# Mutating a nanobody against a PTS EIIA type-2 domain-containing protein

The target was a PTS EIIA type-2 domain-containing protein from Succinivibrionaceae.

Target sequence: MKILPKTLILSPLFCFSKKRLFEEIAETASQELSIPQEKLIKSLDNREKLGSTILFDGIALPHAAINSEENKSCAILSILNKPISFNSIDATPQHIDIAFAFFISKDQKYSDVEMMLKKLSQILSSSDLLNAMRLARNEINKLNQIINKIDDMLSKEDPKPDTEEQGIDEKSIEE

Starting nanobody, numbered sequentially rather than by an antibody scheme: EVQLVESGGGVVQPGGSLRLSCVASRISVSEISLAWYRQTPGNQRDWLATIKSSGTITYADSVKGRFTVSRDNAKNTVYLQMNSLRPEDTALYYCRDTLLLYWGQGTLVTVSS

Folding the sequences together gives this model.
Amino acid sequence: MKILPKTLILSPLFCFSKKRLFEEIAETASQELSIPQEKLIKSLDNREKLGSTILFDGIALPHAAINSEENKSCAILSILNKPISFNSIDATPQHIDIAFAFFISKDQKYSDVEMMLKKLSQILSSSDLLNAMRLARNEINKLNQIINKIDDMLSKEDPKPDTEEQGIDEKSIEE
Amino acid sequence: EVQLVESGGGVVQPGGSLRLSCVASRISVSEISLAWYRQTPGNQRDWLATIKSSGTITYADSVKGRFTVSRDNAKNTVYLQMNSLRPEDTALYYCRDTLLLYWGQGTLVTVSS
């Protein structure tokens, strides 16, 4: 993995609430990071209190900065068996069936984390990868291949739309 | 620091139209997924529509067919065109990138006879 941290998979995940989802995500990350589960849940909740991490198309990107030994970070890709209400303090709930959570070492620059999440949003916006994940819910090897594809795309320059060159966006300054 | 600023609110009669603007600075509207919300007093903010960086747009059922989102990359602006306005559309309207930590001040729309 060049850009993504070590990514663990919870698929299919059977849970029925955001609280239970965060408990499952944090339990898996706790084993990987050697950080108590309750501390990881609190970190996710504290980030969510600033604003919902719902993206679009039934995916959320829960994330938190953590204090980990040796700058260890991880991601947890959760693909739910059934959509859940993703409760938010600042907006009415929307439904999700995919959570791509990130626990990032505090030694990493926040601007680098923001850039990675921004590029991930662009990749997911312009591709069928979310639907591919849903179709592969029971297929761990395919999910790992999709994760590797995302990592490769994150390591590249900006992706292009379906049609080659959208003349408007790449026109020179004289316009 | 990234900012999204809402404007274009006002007072309009039922059946009227308004166009709201969401102007971005220090980030390109073509590189984010941007959502419109509205809020009435005492309630949480309701999601209305999302435009993805790809340009794909989704709408809440409550506004589908009456509200239209568009994007002008040259002006770094996303618009919400609101048609056939009803008194229940009276609210404070916000735009938001899902990865930003803050809400703006919003722009007030009042629909009254």
């Amino acid at each position: 993995m060049k850009i993504l941290p070590k990514t663990l998979i919870l698929s299919p995940l059977f849970c029925f609430s955001k609280k239970r989802l965060f408990e499952e995500i944090a339990e898996t990350a706790s084993q990987e990071l050697s950080i108590p589960q309750e501390k990881l849940i609190k970190s996710l909740d504290n980030r969510e209190k600033l604003g919902s991490t719902i993206l679009f198309d039934g995916i959320a990107l829960p994330h938190a900065a953590i204090n980990s030994e040796e700058n260890k970070s991880c991601a947890i890709l959760s693909i739910l068996n059934k959509p859940i209400s993703f409760n938010s303090i600042d907006a009415t709930p929307q439904h999700i069936d995919i959570a791509f959570a990130f626990f990032i070492s505090k030694d990493q620059k926040y601007s680098d984390v923001e850039m990675m999440l921004k590029k991930l949003s662009q990749i997911l916006s312009s591709s069928d990868l979310l639907n591919a994940m849903r179709l592969a819910r029971n297929e761990i090897n395919k999910l790992n291949q999709i994760i590797n594809k995302i990592d490769d795309m994150l390591s590249k320059e900006d992706p292009k739309p379906d049609t080659e060159e959208q003349g408007i966006d790449e026109k020179s300054i004289e316009e | 620091e990234v900012q999204l600023v809402e404007s274009g609110g006002g007072v309009v009669q039922p059946g009227g139209s308004l166009r709201l603007s969401c102007v971005a600075s220090r980030i390109s509207v073509s590189e984010i997924s941007l959502a419109w919300y509205r809020q009435t007093p005492g309630n949480q903010r309701d999601w209305l529509a999302t435009i993805k960086s790809s340009g794909t747009i989704t709408y809440a059922d409550s506004v589908k067919g009456r509200f239209t989102v568009s994007r002008d990359n040259a002006k770094n602006t996303v618009y919400l065109q609101m048609n056939s306005l009803r008194p229940e559309d009276t609210a404070l309207y916000y735009c938001r990138d899902t990865l930003l930590l803050y809400w703006g001040q919003g722009t007030l729309v009042t629909v009254s006879s």

Every structure and every change in binding described here was a computational estimate, not a measurement.

## 1. Ser54Asn/Arg96Lys

The Ser54Asn/Arg96Lys variant's predicted affinity for the target increased. In CDR2, Asn54 kept the serine's contacts with target Ser125 and Ser126, including a hydrogen bond to the Ser125 backbone, but lost the other hydrogen bonds to that residue. In CDR3, Arg96 had grazed target Gly51, Ser52 and Asp90, and Lys96 grazed only Ser52 and Asp90. The nanobody also shifted on the target. These contacts did not explain the gain, and neither mutation could be credited alone. Both entered the parent sequence, the design on which the next variant was built.

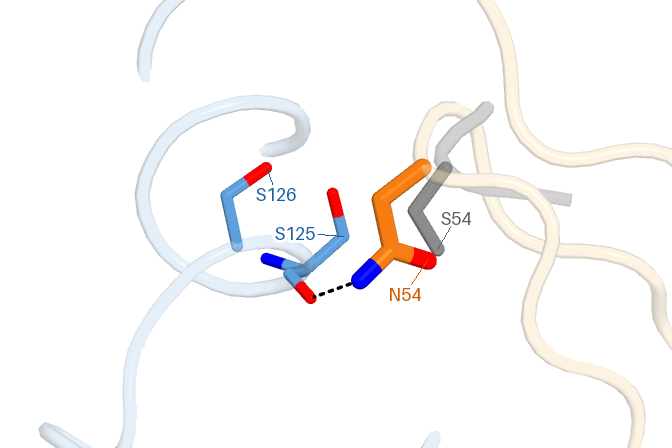
Ser54Asn beside target Ser125 and Ser126, with the old side chain in gray, the new one in orange and target residues in blue. Throughout, dashed lines are the polar contacts of just the one model drawn; the discussion ignores those that don't recur across predictions.

## 2. Thr98Ile/Leu100Asn

With Thr98Ile/Leu100Asn applied, binding was predicted to be greatly reduced. In the parent's CDR3, Thr98 had lightly brushed target Ser52, Ile54 and Leu55, while Leu100 had no stable partner. The variant could not be placed reliably on the target, so its contacts were unknown. Replacing the threonine's hydroxyl with a bulkier nonpolar group may have suited that target loop poorly. Neither mutation was kept.

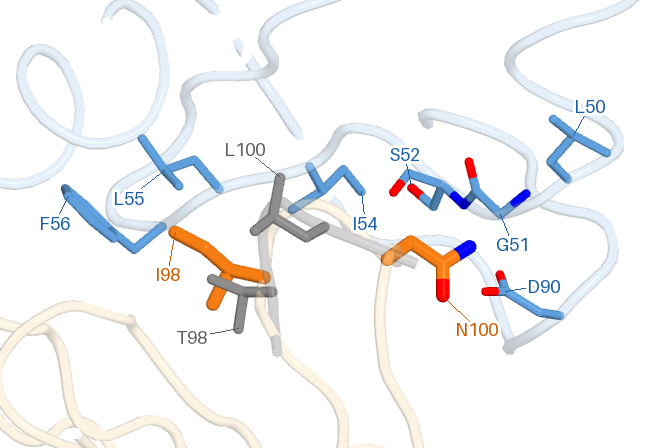
Thr98Ile/Leu100Asn laid onto the parent's pose, with target Ser52, Ile54 and Leu55.

## 3. Ser33His/Leu100Phe

In silico, the Ser33His/Leu100Phe variant's affinity improved over the parent sequence. In CDR1, Ser33 had rested against target Phe56. His33 kept that contact and also reached helical Ser121 of the target, hydrogen bonding to its backbone and side chain, as a longer residue with a polar ring can. Phe100, unlike the leucine, lay against target Glu114 and Lys118, whose side-chain carbons can support an aromatic ring.

The pose shifted, and binder Lys52 and Thr98 gained hydrogen bonds to the backbones of target Ser125 and Leu55, respectively. Either mutation could have driven the gain, and both were carried forward.

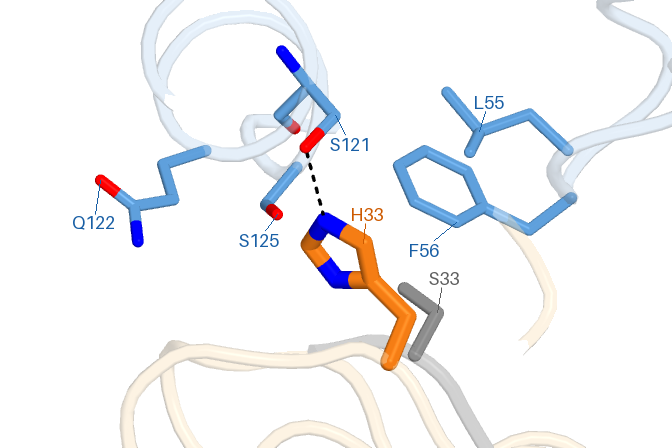
Ser33His with target Leu55, Phe56, Ser121, Gln122 and Ser125.

## 4. Lys96Pro

The Lys96Pro variant's computed affinity decreased sharply. Lys96 had made only glancing contact with target Asp90, which hardly explained why no credible binding mode remained. Proline restricts the backbone and lacks an amide hydrogen, so it may have distorted the base of CDR3. Lys96 stayed.

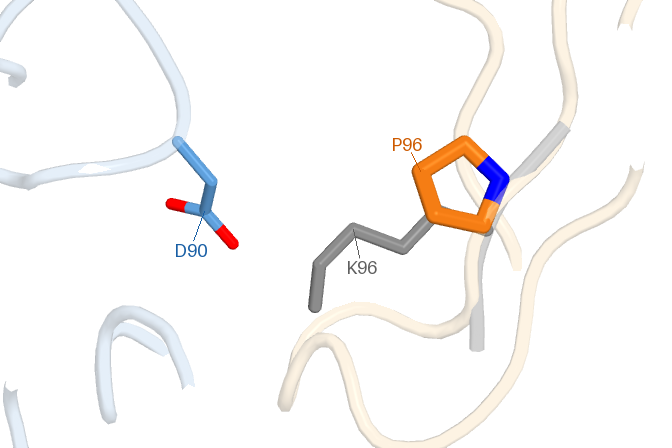
Lys96Pro superimposed on the parent's pose, near target Asp90.

## 5. Leu99Lys

With Leu99Lys applied, modelled binding was much weaker. In CDR3, Leu99 had nestled against target Leu55, Leu117 and Lys118, spanning a loop and a helix. The variant had no dependable pose. A likely reason was that lysine brought a positive charge to a largely nonpolar patch beside another lysine. The leucine was retained.

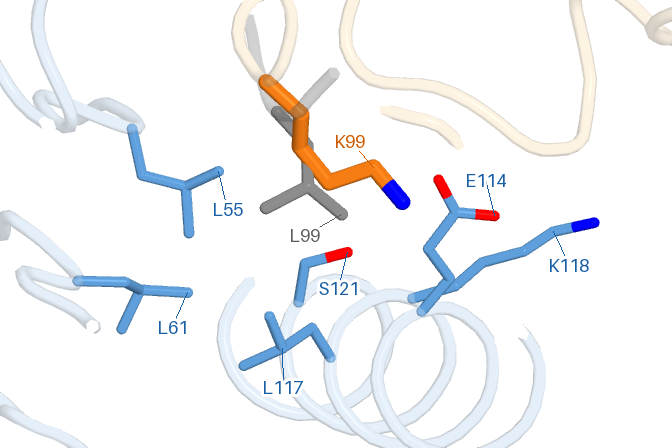
Leu99Lys laid onto the parent's pose, among target Leu55, Leu117 and Lys118.

## 6. Ser53His/Leu101Asp

In silico, the Ser53His/Leu101Asp variant's affinity declined steeply relative to the parent sequence. Ser53 in CDR2 had hydrogen bonded to target Ser125, and Leu101 in CDR3 had leaned on target Arg47, Leu50 and Gly51. No trustworthy complex emerged. Histidine may have been too large for the serine's place, or aspartate costly to shield from water, even near target Arg47. Both were discarded.

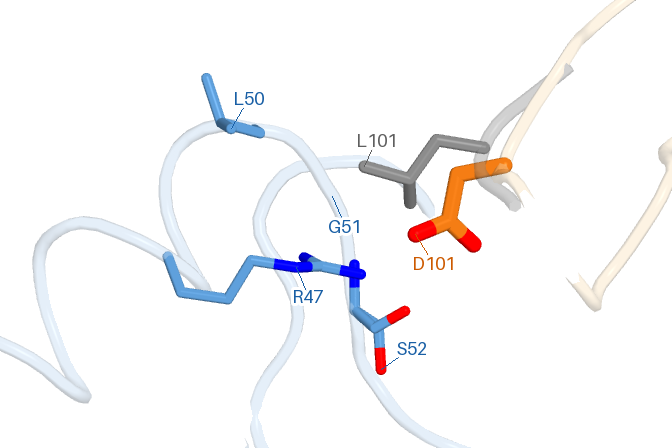
Leu101Asp overlaid on the parent's pose, with target Arg47, Leu50 and Gly51.

## 7. Thr98Trp/Phe100Gln

The Thr98Trp/Phe100Gln variant's predicted affinity fell substantially. Thr98 had fitted against target Leu55 and hydrogen bonded to its backbone, while Phe100 had covered target Glu114 and Lys118. The variant's placement was uncertain. Tryptophan could have crowded the target loop, and glutamine offered the helix no aromatic face, but the effects were inseparable. The parent sequence stood.

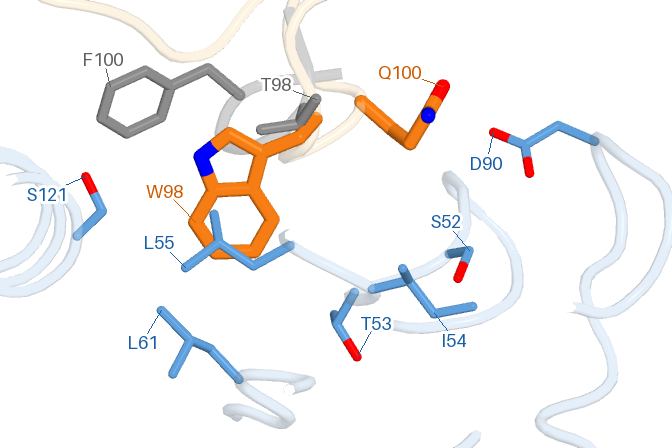
Thr98Trp/Phe100Gln laid onto the parent's pose, with target Ile54, Leu55, Leu61 and Ser121.

## 8. Glu31Asp/Asn54His

With Glu31Asp/Asn54His applied, binding was expected to be strongly reduced. In CDR1, Glu31 had lain along target Lys118 and formed a salt bridge with it. Asp31 lost both interactions, keeping only the hydrogen bond from its own backbone to target Gln122. His54 preserved the asparagine's contact with target Ser125 and added a hydrogen bond to the Gln122 backbone.

The nanobody moved, its Tyr37 lost a hydrogen bond to target Gln94, and its Phe100 left target Lys118. Aspartate was plausibly too short despite having the same charge, although histidine may have contributed to the shift. Neither was adopted.

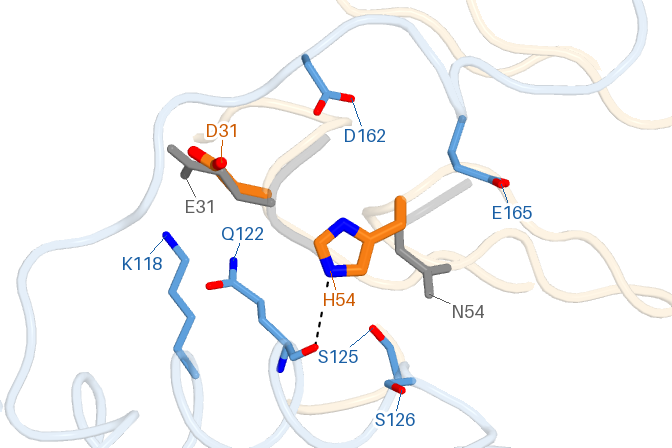
Glu31Asp/Asn54His with target Lys118, Gln122, Ser125 and Ser126.

## 9. Asn54Asp/Leu101Lys

In silico, the Asn54Asp/Leu101Lys variant's affinity dropped far below that of the parent sequence. Asn54 had sat against target Ser125, and Leu101 against target Arg47, Leu50 and Gly51. Each mutation put a charge at a previously neutral position, and lysine might have been repelled by target Arg47. Without a reliable structure this remained conjecture, and the pair was dropped.

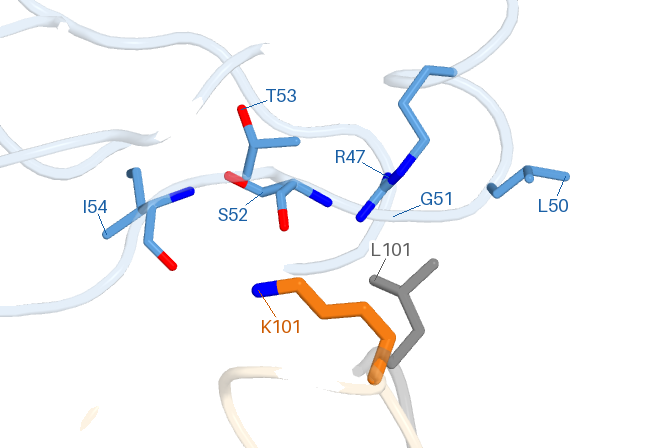
Leu101Lys superimposed on the parent's pose, beside target Arg47, Leu50 and Gly51.

## 10. Thr56His/Leu101Arg

The Thr56His/Leu101Arg variant's modelled affinity decreased markedly. Thr56 in CDR2 had made no lasting contact, whereas Leu101 had adjoined target Arg47, Leu50 and Gly51. Again no convincing pose was found. Charge at binder position 101 was a recurring suspect, though a second mutation had accompanied it each time. The parent sequence was unchanged.

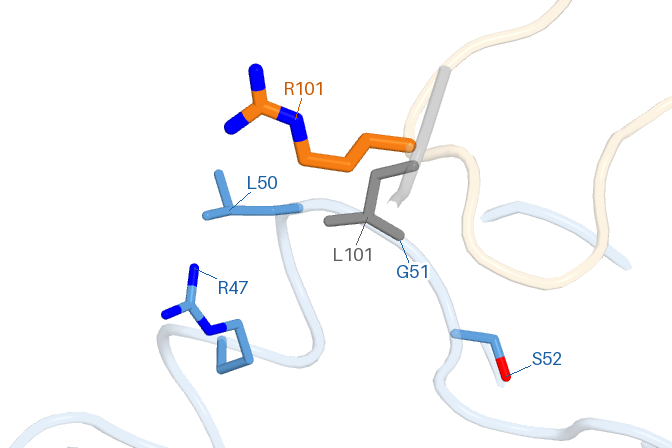
Leu101Arg with target Arg47, Leu50, Gly51 and Ser52.

## 11. Leu99Ala/Phe100Arg

With Leu99Ala/Phe100Arg applied, predicted binding was severely reduced. The variant found no well-defined position on the target. Alanine probably left space where Leu99 had met target Leu55, Leu117 and Lys118. Arginine replaced the ring that had touched target Glu114 and Lys118, and any attraction to the glutamate was apparently not enough to compensate. Both mutations were set aside.

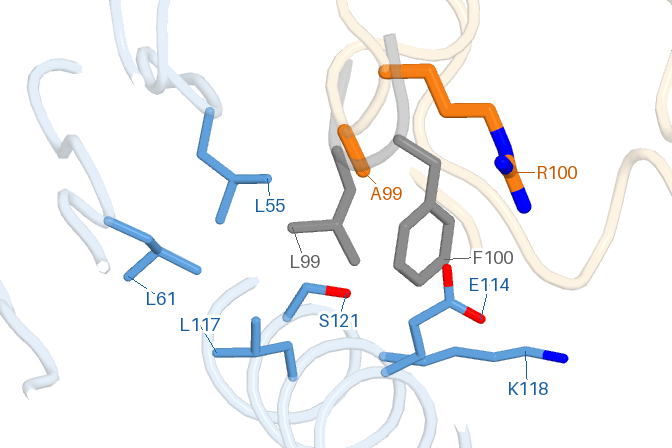
Leu99Ala/Phe100Arg overlaid on the parent's pose, with target Leu55, Glu114, Leu117 and Lys118.

## 12. Ser53Asp/Thr56Ile

In silico, the Ser53Asp/Thr56Ile variant's affinity declined greatly relative to the parent sequence. Its contacts could not be assigned with confidence. Ser53 had hydrogen bonded to target Ser125, while Thr56 had lacked a regular partner. Aspartate's side chain cannot donate a hydrogen bond as serine's can, which suggested one cause, but isoleucine might also have disturbed CDR2. Neither was retained.

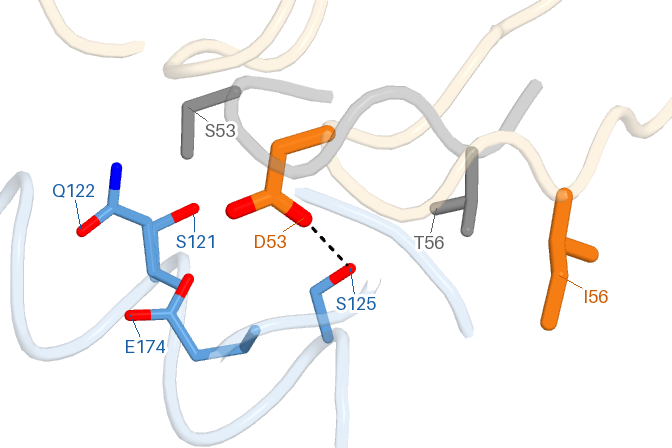
Ser53Asp/Thr56Ile with target Ser121, Gln122 and Ser125.

## 13. Ser53Asp/Phe100Ile

The Ser53Asp/Phe100Ile variant's computed affinity decreased by a wide margin. The mutations removed both the hydroxyl that had bonded to target Ser125 and the ring beside target Glu114 and Lys118, and the binding mode became uncertain. A second loss with Asp53 strengthened the case against it without clearing Ile100. The variant was abandoned.

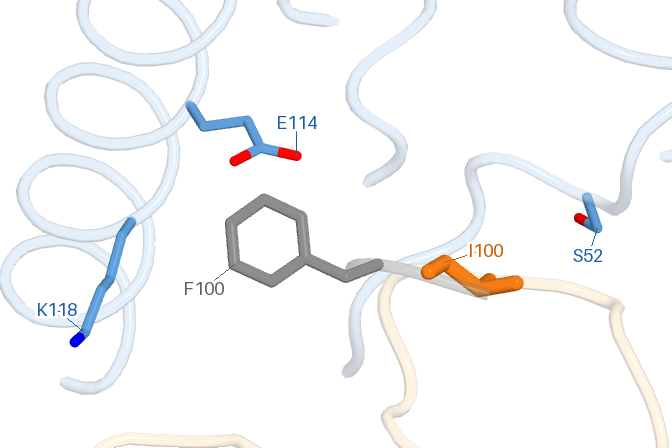
Phe100Ile laid onto the parent's pose, with target Ser52, Glu114 and Lys118.

## 14. Leu101Gly

With Leu101Gly applied, binding was predicted to be enhanced. Glycine gave up the leucine's contacts with target Arg47, Leu50 and Gly51 and made no persistent ones of its own. Elsewhere in the binder, Lys96 gained a salt bridge with target Asp90 and Leu99 reached target Ser121, while Phe100 lost touch with target Lys118.

The leucine's contacts were therefore dispensable in the model. Less bulk, or greater backbone freedom, may have let the rest of CDR3 settle more favorably. Gly101 joined the parent sequence.

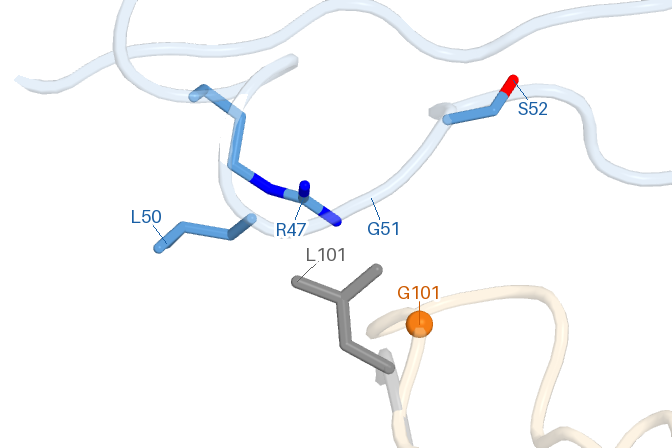
Leu101Gly with target Arg47, Leu50, Gly51 and Ser52.

## 15. His33Thr

In silico, the His33Thr variant's affinity fell far short of the parent sequence's. Thr33 still met target Phe56 but lost the histidine's packing and hydrogen bonds with target Ser121. As the pose shifted, binder Lys52 lost its packing against target Asp57, and binder Thr98 lost its packing and hydrogen bond with target Leu55.

Binder Glu31 gained packing against target Lys118, and binder Lys96 a hydrogen bond to the backbone of target Ser52, but these did not make up the difference. This single mutation suggested that histidine's reach helped hold its neighbors in place. His33 was kept.

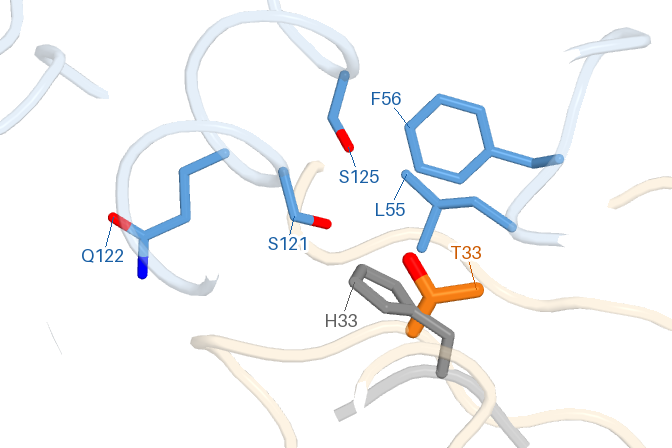
His33Thr with target Leu55, Phe56, Ser121, Gln122 and Ser125.

## 16. Thr98Asn/Leu99Gln

The Thr98Asn/Leu99Gln variant's predicted affinity decreased drastically. Thr98 had held target Leu55 through packing and a backbone hydrogen bond, and Leu99 had touched target Leu55, Leu117, Lys118 and Ser121. No reliable arrangement replaced these contacts. Polar amides probably matched the leucine-rich surface poorly, and neither mutation was carried forward.

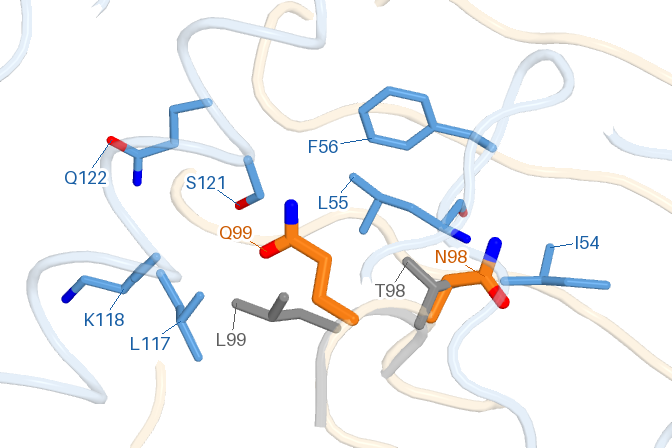
Thr98Asn/Leu99Gln superimposed on the parent's pose, with target Leu55, Leu117, Lys118 and Ser121.

## What the predictions favored

The best design carried Ser33His/Ser54Asn/Arg96Lys/Leu100Phe/Leu101Gly. Its predicted binding was far better than the starting nanobody's, and its interface was modelled with confidence.

Final sequence: EVQLVESGGGVVQPGGSLRLSCVASRISVSEIHLAWYRQTPGNQRDWLATIKSNGTITYADSVKGRFTVSRDNAKNTVYLQMNSLRPEDTALYYCKDTLFGYWGQGTLVTVSS

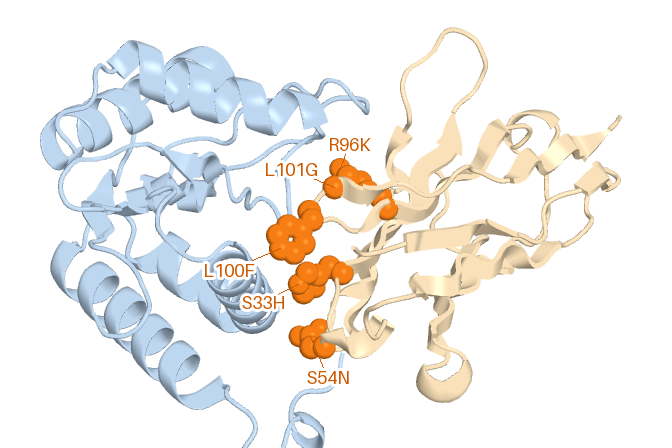
The whole final complex, with the target in pale blue, the binder in pale orange and side chains that differ from the start as orange spheres.

The predictions favored a binder that bridged the target's Leu55–Asp57 loop and its helical Glu114–Ser125 surface. Single mutations gave the clearest guidance: histidine at binder position 33 to span target Phe56 and Ser121, nonpolar leucine rather than lysine at 99, lysine rather than proline at 96 opposite target Asp90, and glycine rather than leucine at 101.

Paired mutations more tentatively supported a long acidic side chain at binder position 31, small neutral hydrogen-bonding residues at 53 and 54, threonine at 98 and an aromatic ring at 100. Other contacts were never tested by mutation. Binder Lys52 formed a salt bridge with target Asp57, while framework residues Tyr37, Gln44, Arg45, Asp46, Trp47 and Trp103 held the target's Ser88–Gln94 loop.

The changes to the binder that the predictions most clearly disfavored were threonine at 33, proline at 96 and a positive charge at 99. With less certainty, they also argued against shortening Glu31 or Leu99, enlarging Thr98, and placing a charge at 53 or 101.